# Side-chain swaps in a nanobody against the chordin CHRD domain

The target was a CHRD domain of chordin from Xenopus laevis.

Target sequence: CDTLQSVLSGGDALNPTKTGAVGSASITLHENGTLEYQIQIAGTMSTVTAVTLETKPRRKTKRNILHDMSKDYHDGRVWGYWIDANARDLHMLLQSELFLNVATKDFQEGELRGQITPLLY

Starting nanobody sequence: QVQLQESGGGLVQAGGSLRLSCTTSGFTFDIFALSWFRQAPGEEREFVGAINLKKDTLYYADSVKGRFTISRDNAKNTFYLQMNSLKTEDTAVYYCAAIVFRSSSGRLREYWGQGTQVTVSS

All structures and binding effects described here were computed, and none was measured.

## Design 1: A33V

When A33V was introduced, the predicted strength of the complex was essentially unchanged. Neither alanine nor the larger, branched valine at this CDR1 position gave a reliable placement of the nanobody on the target, so there were no contacts to compare. The starting sequence remained the baseline.

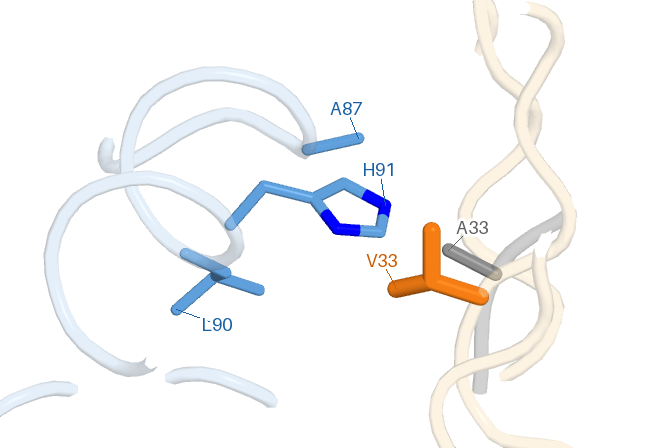
The A33V swap, with the old side chain in gray, the new one in orange, and target residues Ala87, Leu90 and His91 in blue. These views use one predicted model apiece and draw its polar contacts as dashes; the discussion ignores those that don't recur across predictions.

## Design 2: K55R

The predicted outcome of K55R for engagement of the target was an improvement. With Lys55 in CDR2, the binding geometry had been uncertain. Arg55 formed hydrogen bonds to the backbone of target loop residues Asn32 and Ile83.

Both side chains are positive, so charge alone did not explain the gain. Arginine's flat guanidinium group can donate hydrogen bonds in several directions, which suits bridging between loops, but without a reliable earlier structure the gain could not be firmly assigned to those bonds. K55R entered the baseline.

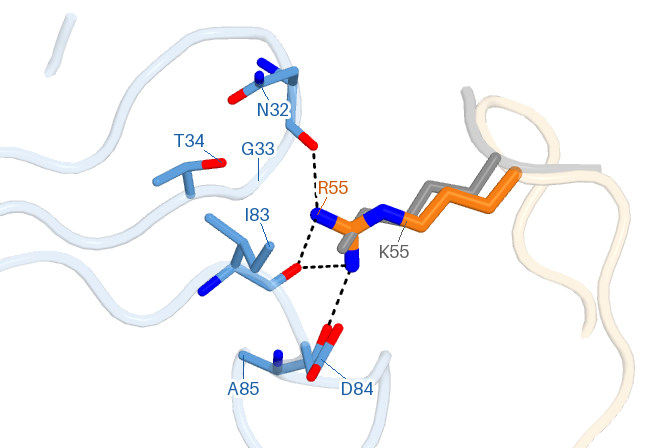
The K55R swap near target residues Asn32, Gly33, Ile83 and Ala85.

## Design 3: G106S

The G106S variant brought neither gain nor loss in predicted binding. Gly106 in CDR3 had made a main-chain hydrogen bond with the backbone of target Cys1, whereas Ser106 only grazed target Cys1 and Asp2. Elsewhere, binder Phe32 came to rest against target Glu31, and binder Tyr59 gained a hydrogen bond to target Arg88. These changes may have offset one another. The baseline kept Gly106.

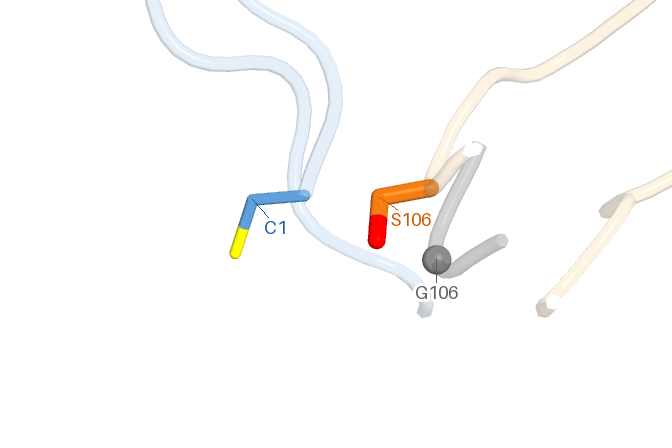
The G106S swap beside target Cys1.

## Design 4: L108F

The verdict on L108F was that it strongly stabilized binding in the model. Leu108 in CDR3 had touched only target Leu29. Phe108 lay against target Asp2, Leu29, His30, Glu31 and Leu94, and its backbone formed a hydrogen bond to that same Asp2.

The broad aromatic ring thus reached from the target's strands to a helical leucine. It probably filled and buried a surface that the smaller side chain had covered only in part. L108F was carried forward, making the baseline K55R/L108F.

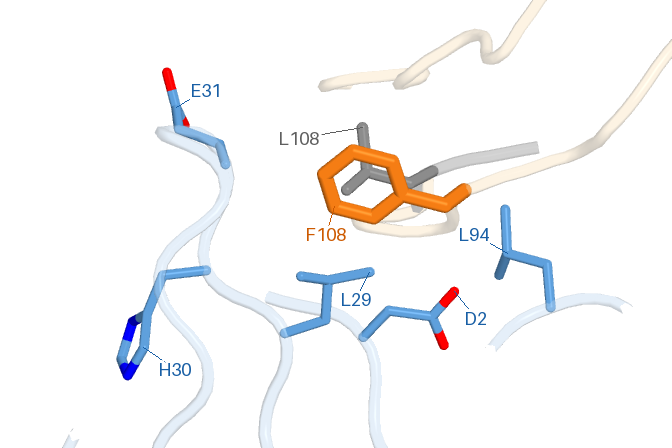
The L108F swap among target residues Asp2, Leu29, His30, Glu31 and Leu94.

## Design 5: E110N

With E110N in place, the complex was predicted to be weaker. Glu110 in CDR3 had leaned against the target's helical His91 and Gln95 and hydrogen-bonded to both. The shorter, neutral Asn110 still bonded to both and also to the His91 backbone, while its packing shifted to target Leu94 and Gln95.

Other contacts appeared, including a hydrogen bond from binder Trp112 to target Gln95. However, binder Glu44 lost its salt bridge with target Arg58, and binder Arg107 no longer rested on target Asp2. This mixed exchange gave no clear reason for the loss, and Glu110 stayed.

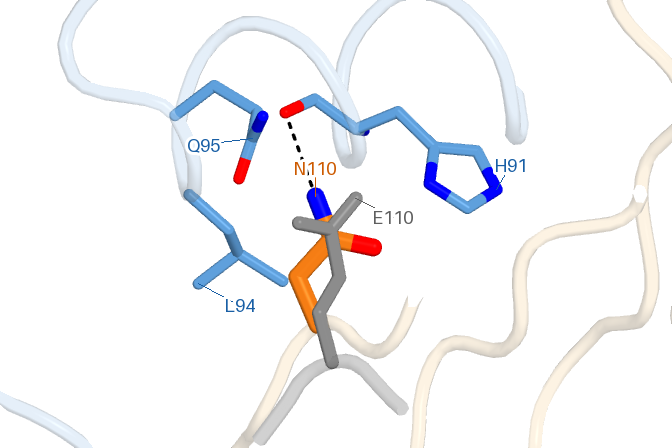
The E110N swap with target residues His91, Leu94 and Gln95.

## Design 6: E110Q

For E110Q, the computed effect on target engagement was a loss. Glutamine has nearly the shape of glutamate but no charge. Gln110 stayed against target His91 and Gln95, yet kept its hydrogen bonding only to His91. Binder Arg107 again lost its packing against target Asp2.

Additions elsewhere, such as a salt bridge from binder Glu43 to target Arg59, apparently did not compensate. A carboxylate may suit this site better than an amide, and the baseline was unchanged.

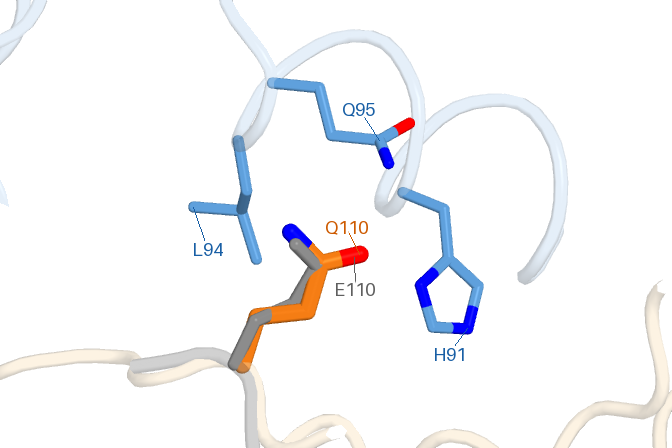
The E110Q swap next to target residues His91, Leu94 and Gln95.

## Design 7: F32L

The F32L variant was dropped, as it was predicted to bind worse. Phe32 in the binder's CDR1 had covered target Asn32 and Gly33 and reached the helical Leu90. Of these, Leu32 touched only Gly33. Some packing was gained elsewhere, but the salt bridge between binder Glu44 and target Arg58 disappeared.

Leucine preserved the hydrophobic character of the position, so the likely deficit was the reach and flat face of the ring.

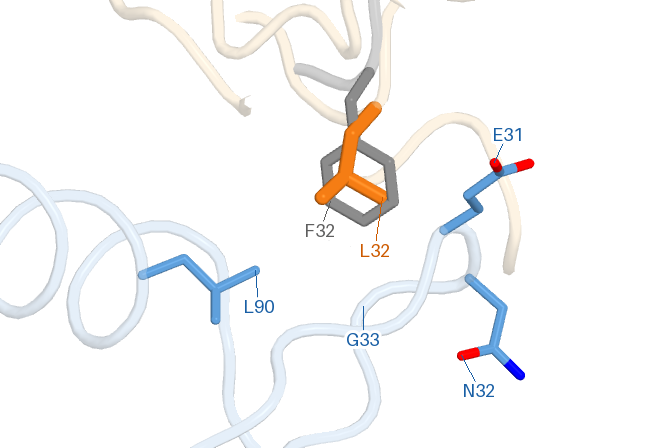
The F32L swap with target residues Glu31, Asn32, Gly33 and Leu90.

## Design 8: R55Q

R55Q was judged neutral for predicted binding. The hydrogen bonds from binder Arg55 to the backbone of target Asn32 and Ile83 were gone, and Gln55 found no lasting partner on the target.

The contacts did not explain this tolerance. It suggested that neither those bonds nor a positive charge was essential here, even though arginine had improved on lysine. With no gain to carry forward, the baseline retained Arg55.

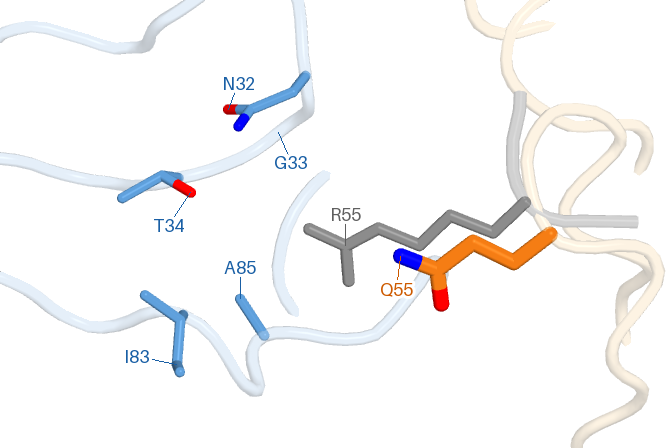
The R55Q swap near target residues Asn32, Thr34, Ile83 and Ala85.

## Design 9: F108R

When F108R was introduced, the modelled complex became far weaker. Binder Phe108 had contacted target Asp2, Leu29, His30, Glu31 and Leu94, but Arg108 held no consistent contact. Binder Phe101 picked up target Leu29 and Gly33, while the links from binder Glu44 to target Arg58 and from binder Arg107 to target Asp2 were lost.

Burying a charged group against leucines is costly, which probably kept arginine out of this patch despite the acidic residues nearby. Phe108 stayed in the baseline.

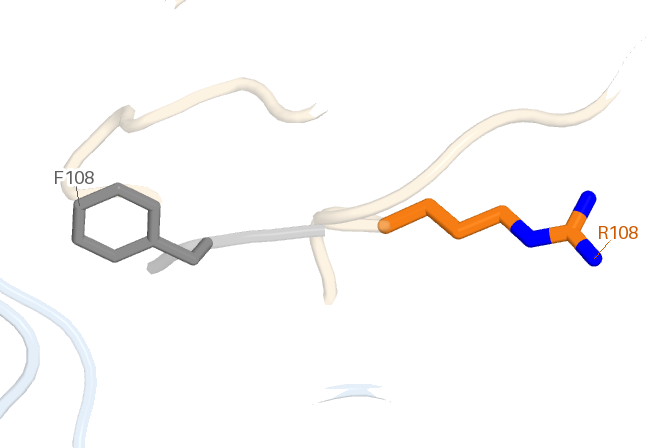
The F108R swap, with the old binder superimposed on the new pose.

## Design 10: K54S

The outcome of K54S was no appreciable change in predicted engagement. Lys54 in CDR2 had formed a salt bridge with target Glu31, whereas the short Ser54 only brushed target Asn32. Binder Arg55 gained a hydrogen bond to the backbone of target Ala85, and binder Arg107 bonded to target Tyr121.

Either these bonds compensated, or the salt bridge was worth little, as is common when water competes for both charges. Lys54 was retained.

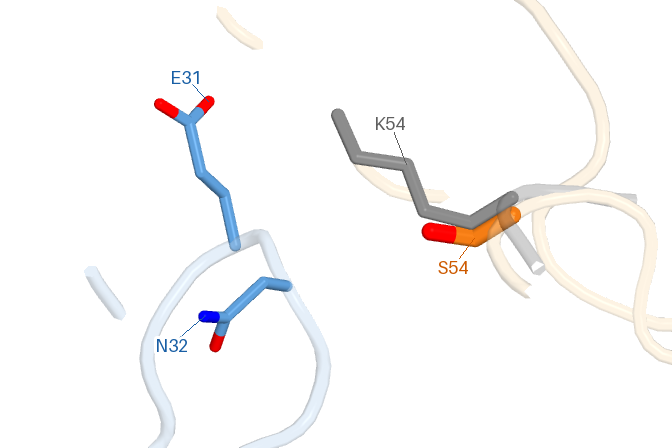
The K54S swap beside target residues Glu31 and Asn32.

## Design 11: F32Y

The F32Y variant was a keeper, predicted to bind the target better. Binder Tyr32 preserved the contacts that phenylalanine had made with target Asn32, Gly33 and Leu90, and it added a hydrogen bond to the backbone of target Asn32.

Tyrosine offers the same ring with a hydroxyl at its tip. Together with the loss seen for leucine, this suggested that the ring supplied the fit and the hydroxyl a further polar anchor. The baseline became F32Y/K55R/L108F.

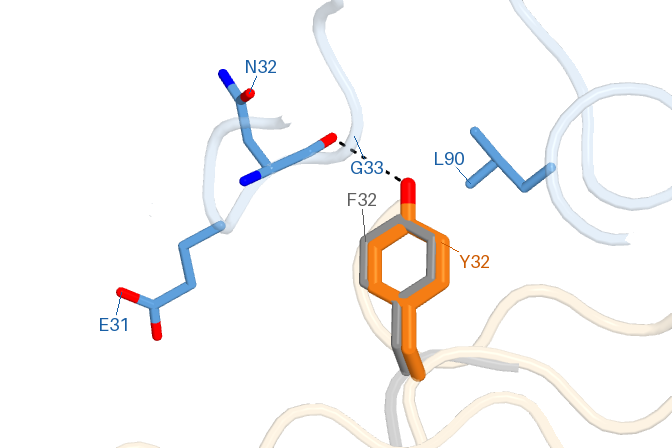
The F32Y swap among target residues Glu31, Asn32, Gly33 and Leu90.

## Design 12: R55H

The computed verdict on R55H was that it destabilized binding. Binder Arg55 had bridged the backbones of target Asn32 and Ile83, but the shorter His55 reached only Asn32. Binder Glu44 also lost its salt bridge with target Arg58, and binder Glu110 its packing against target Gln95, although new polar contacts formed elsewhere.

Because glutamine had been tolerated without the bridge, the missing bond to target Ile83 was an incomplete explanation. The rigid imidazole ring may have been harder to accommodate. Arg55 stayed.

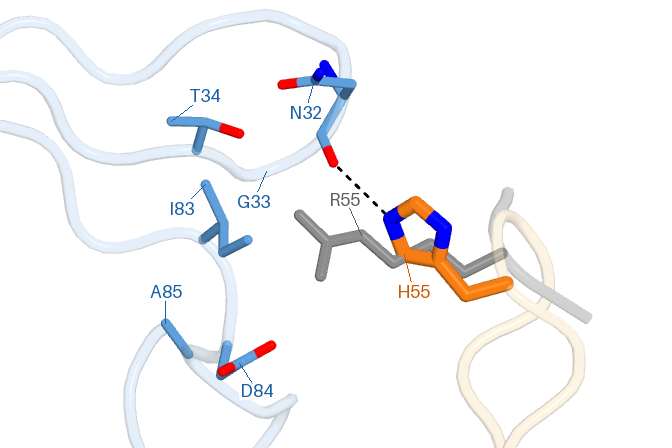
The R55H swap near target residues Asn32, Ile83, Asp84 and Ala85.

## Design 13: F108N

Once F108N was made, the complex was predicted to be much weaker. Binder Asn108 kept the main-chain hydrogen bond to target Asp2, touched target Asp2 and Leu29, and bonded to the Leu29 backbone. It lacked the ring's contacts with target His30, Glu31 and Leu94.

New contacts from binder Phe101 and Ser103 did not rescue the design. A small polar side chain apparently could not replace the surface buried by the ring, even with added hydrogen bonding. The baseline kept Phe108.

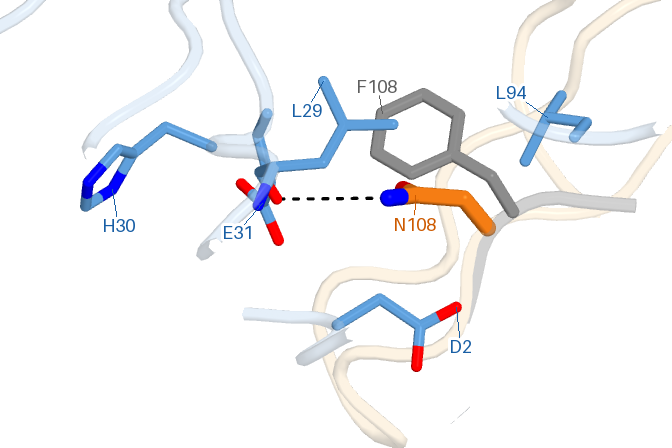
The F108N swap with target residues Asp2, Leu29, His30, Glu31 and Leu94.

## Design 14: E110V

The effect of E110V on modelled engagement amounted to no change. Binder Val110 gave up glutamate's hydrogen bonds and packing with target His91 and Gln95 and sat against target Leu94 instead. Binder Ile99 lost contact with that leucine and binder Arg107 its packing against target Asp2, while binder Glu43 gained a salt bridge to target Arg59.

A negative charge was therefore not required. Nonpolar contact may have offered an alternative, though the contacts did not settle why valine fared better than the amides. Glu110 remained.

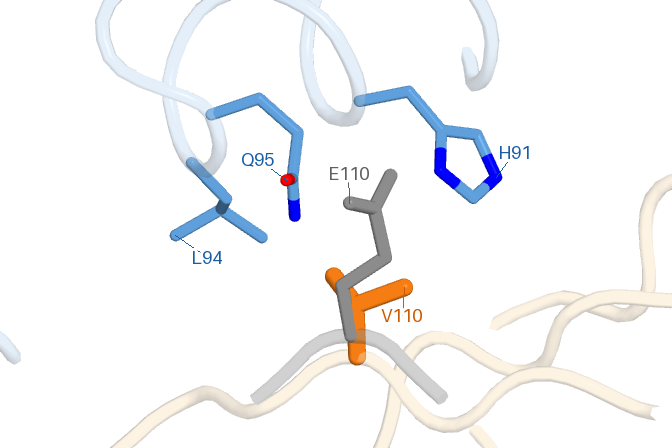
The E110V swap beside target residues His91, Leu94 and Gln95.

## Design 15: R55D

The R55D variant was set aside, with worse predicted binding. Binder Asp55 lost arginine's bonds to the backbone of target Asn32 and Ile83 and made no persistent contact of its own. Gains between binder Glu43 and target Arg59, and between binder Glu110 and target Leu94, were not enough.

Glutamine had also lacked contacts but carried no penalty, albeit before F32Y was adopted. Aspartate's negative charge may have been unfavorable near backbone carbonyls and target Asp84. The baseline kept Arg55.

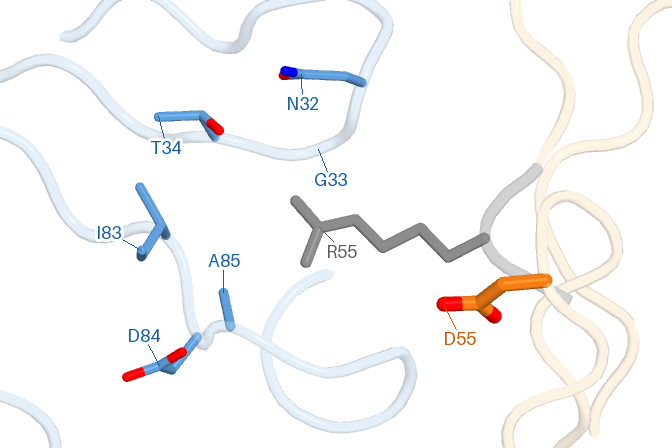
The R55D swap near target residues Asn32, Thr34, Ile83 and Asp84.

## The final design: F32Y/K55R/L108F

The best design of the series was F32Y/K55R/L108F. It was predicted to bind far better than the starting nanobody, and its interface was modelled with confidence.

Final sequence: QVQLQESGGGLVQAGGSLRLSCTTSGFTFDIYALSWFRQAPGEEREFVGAINLKRDTLYYADSVKGRFTISRDNAKNTFYLQMNSLKTEDTAVYYCAAIVFRSSSGRFREYWGQGTQVTVSS

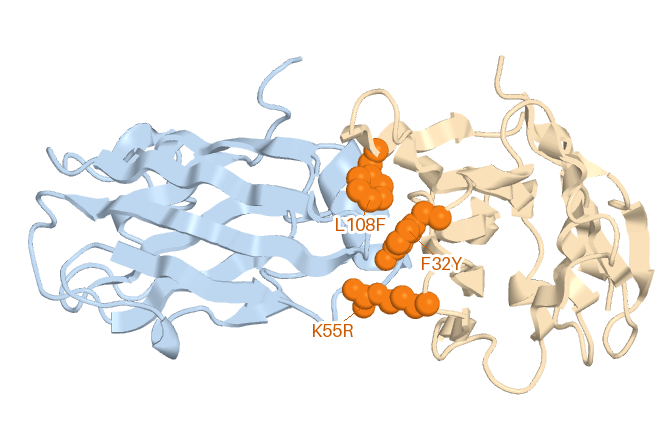
The whole final complex, with the target in pale blue, the binder in pale orange, and the F32Y/K55R/L108F side chains as orange spheres.

## What this target wants from a binder

Above all, the predictions favored aromatic side chains at binder positions 108 and 32. Phenylalanine at 108 spanned the patch around target Leu29 and Leu94, where leucine, asparagine and arginine all fared far worse. At binder position 32, a ring reaching target Leu90 was preferred to leucine, and tyrosine, which also bonded to the target backbone, did best.

At binder position 55, the predictions favored arginine, with glutamine about equal, over lysine, histidine or aspartate. At 110 they accepted glutamate or valine and disfavored asparagine and glutamine. Serine at 54 or 106 made little difference.

The final model also placed binder Ser35, Phe37 and Ile99 against target His91, and binder Phe47 and Tyr59 against target Arg88, although these positions were never varied. Overall, the predictions favored preserving broad aromatic packing and adding hydrogen bonds where they left that packing intact.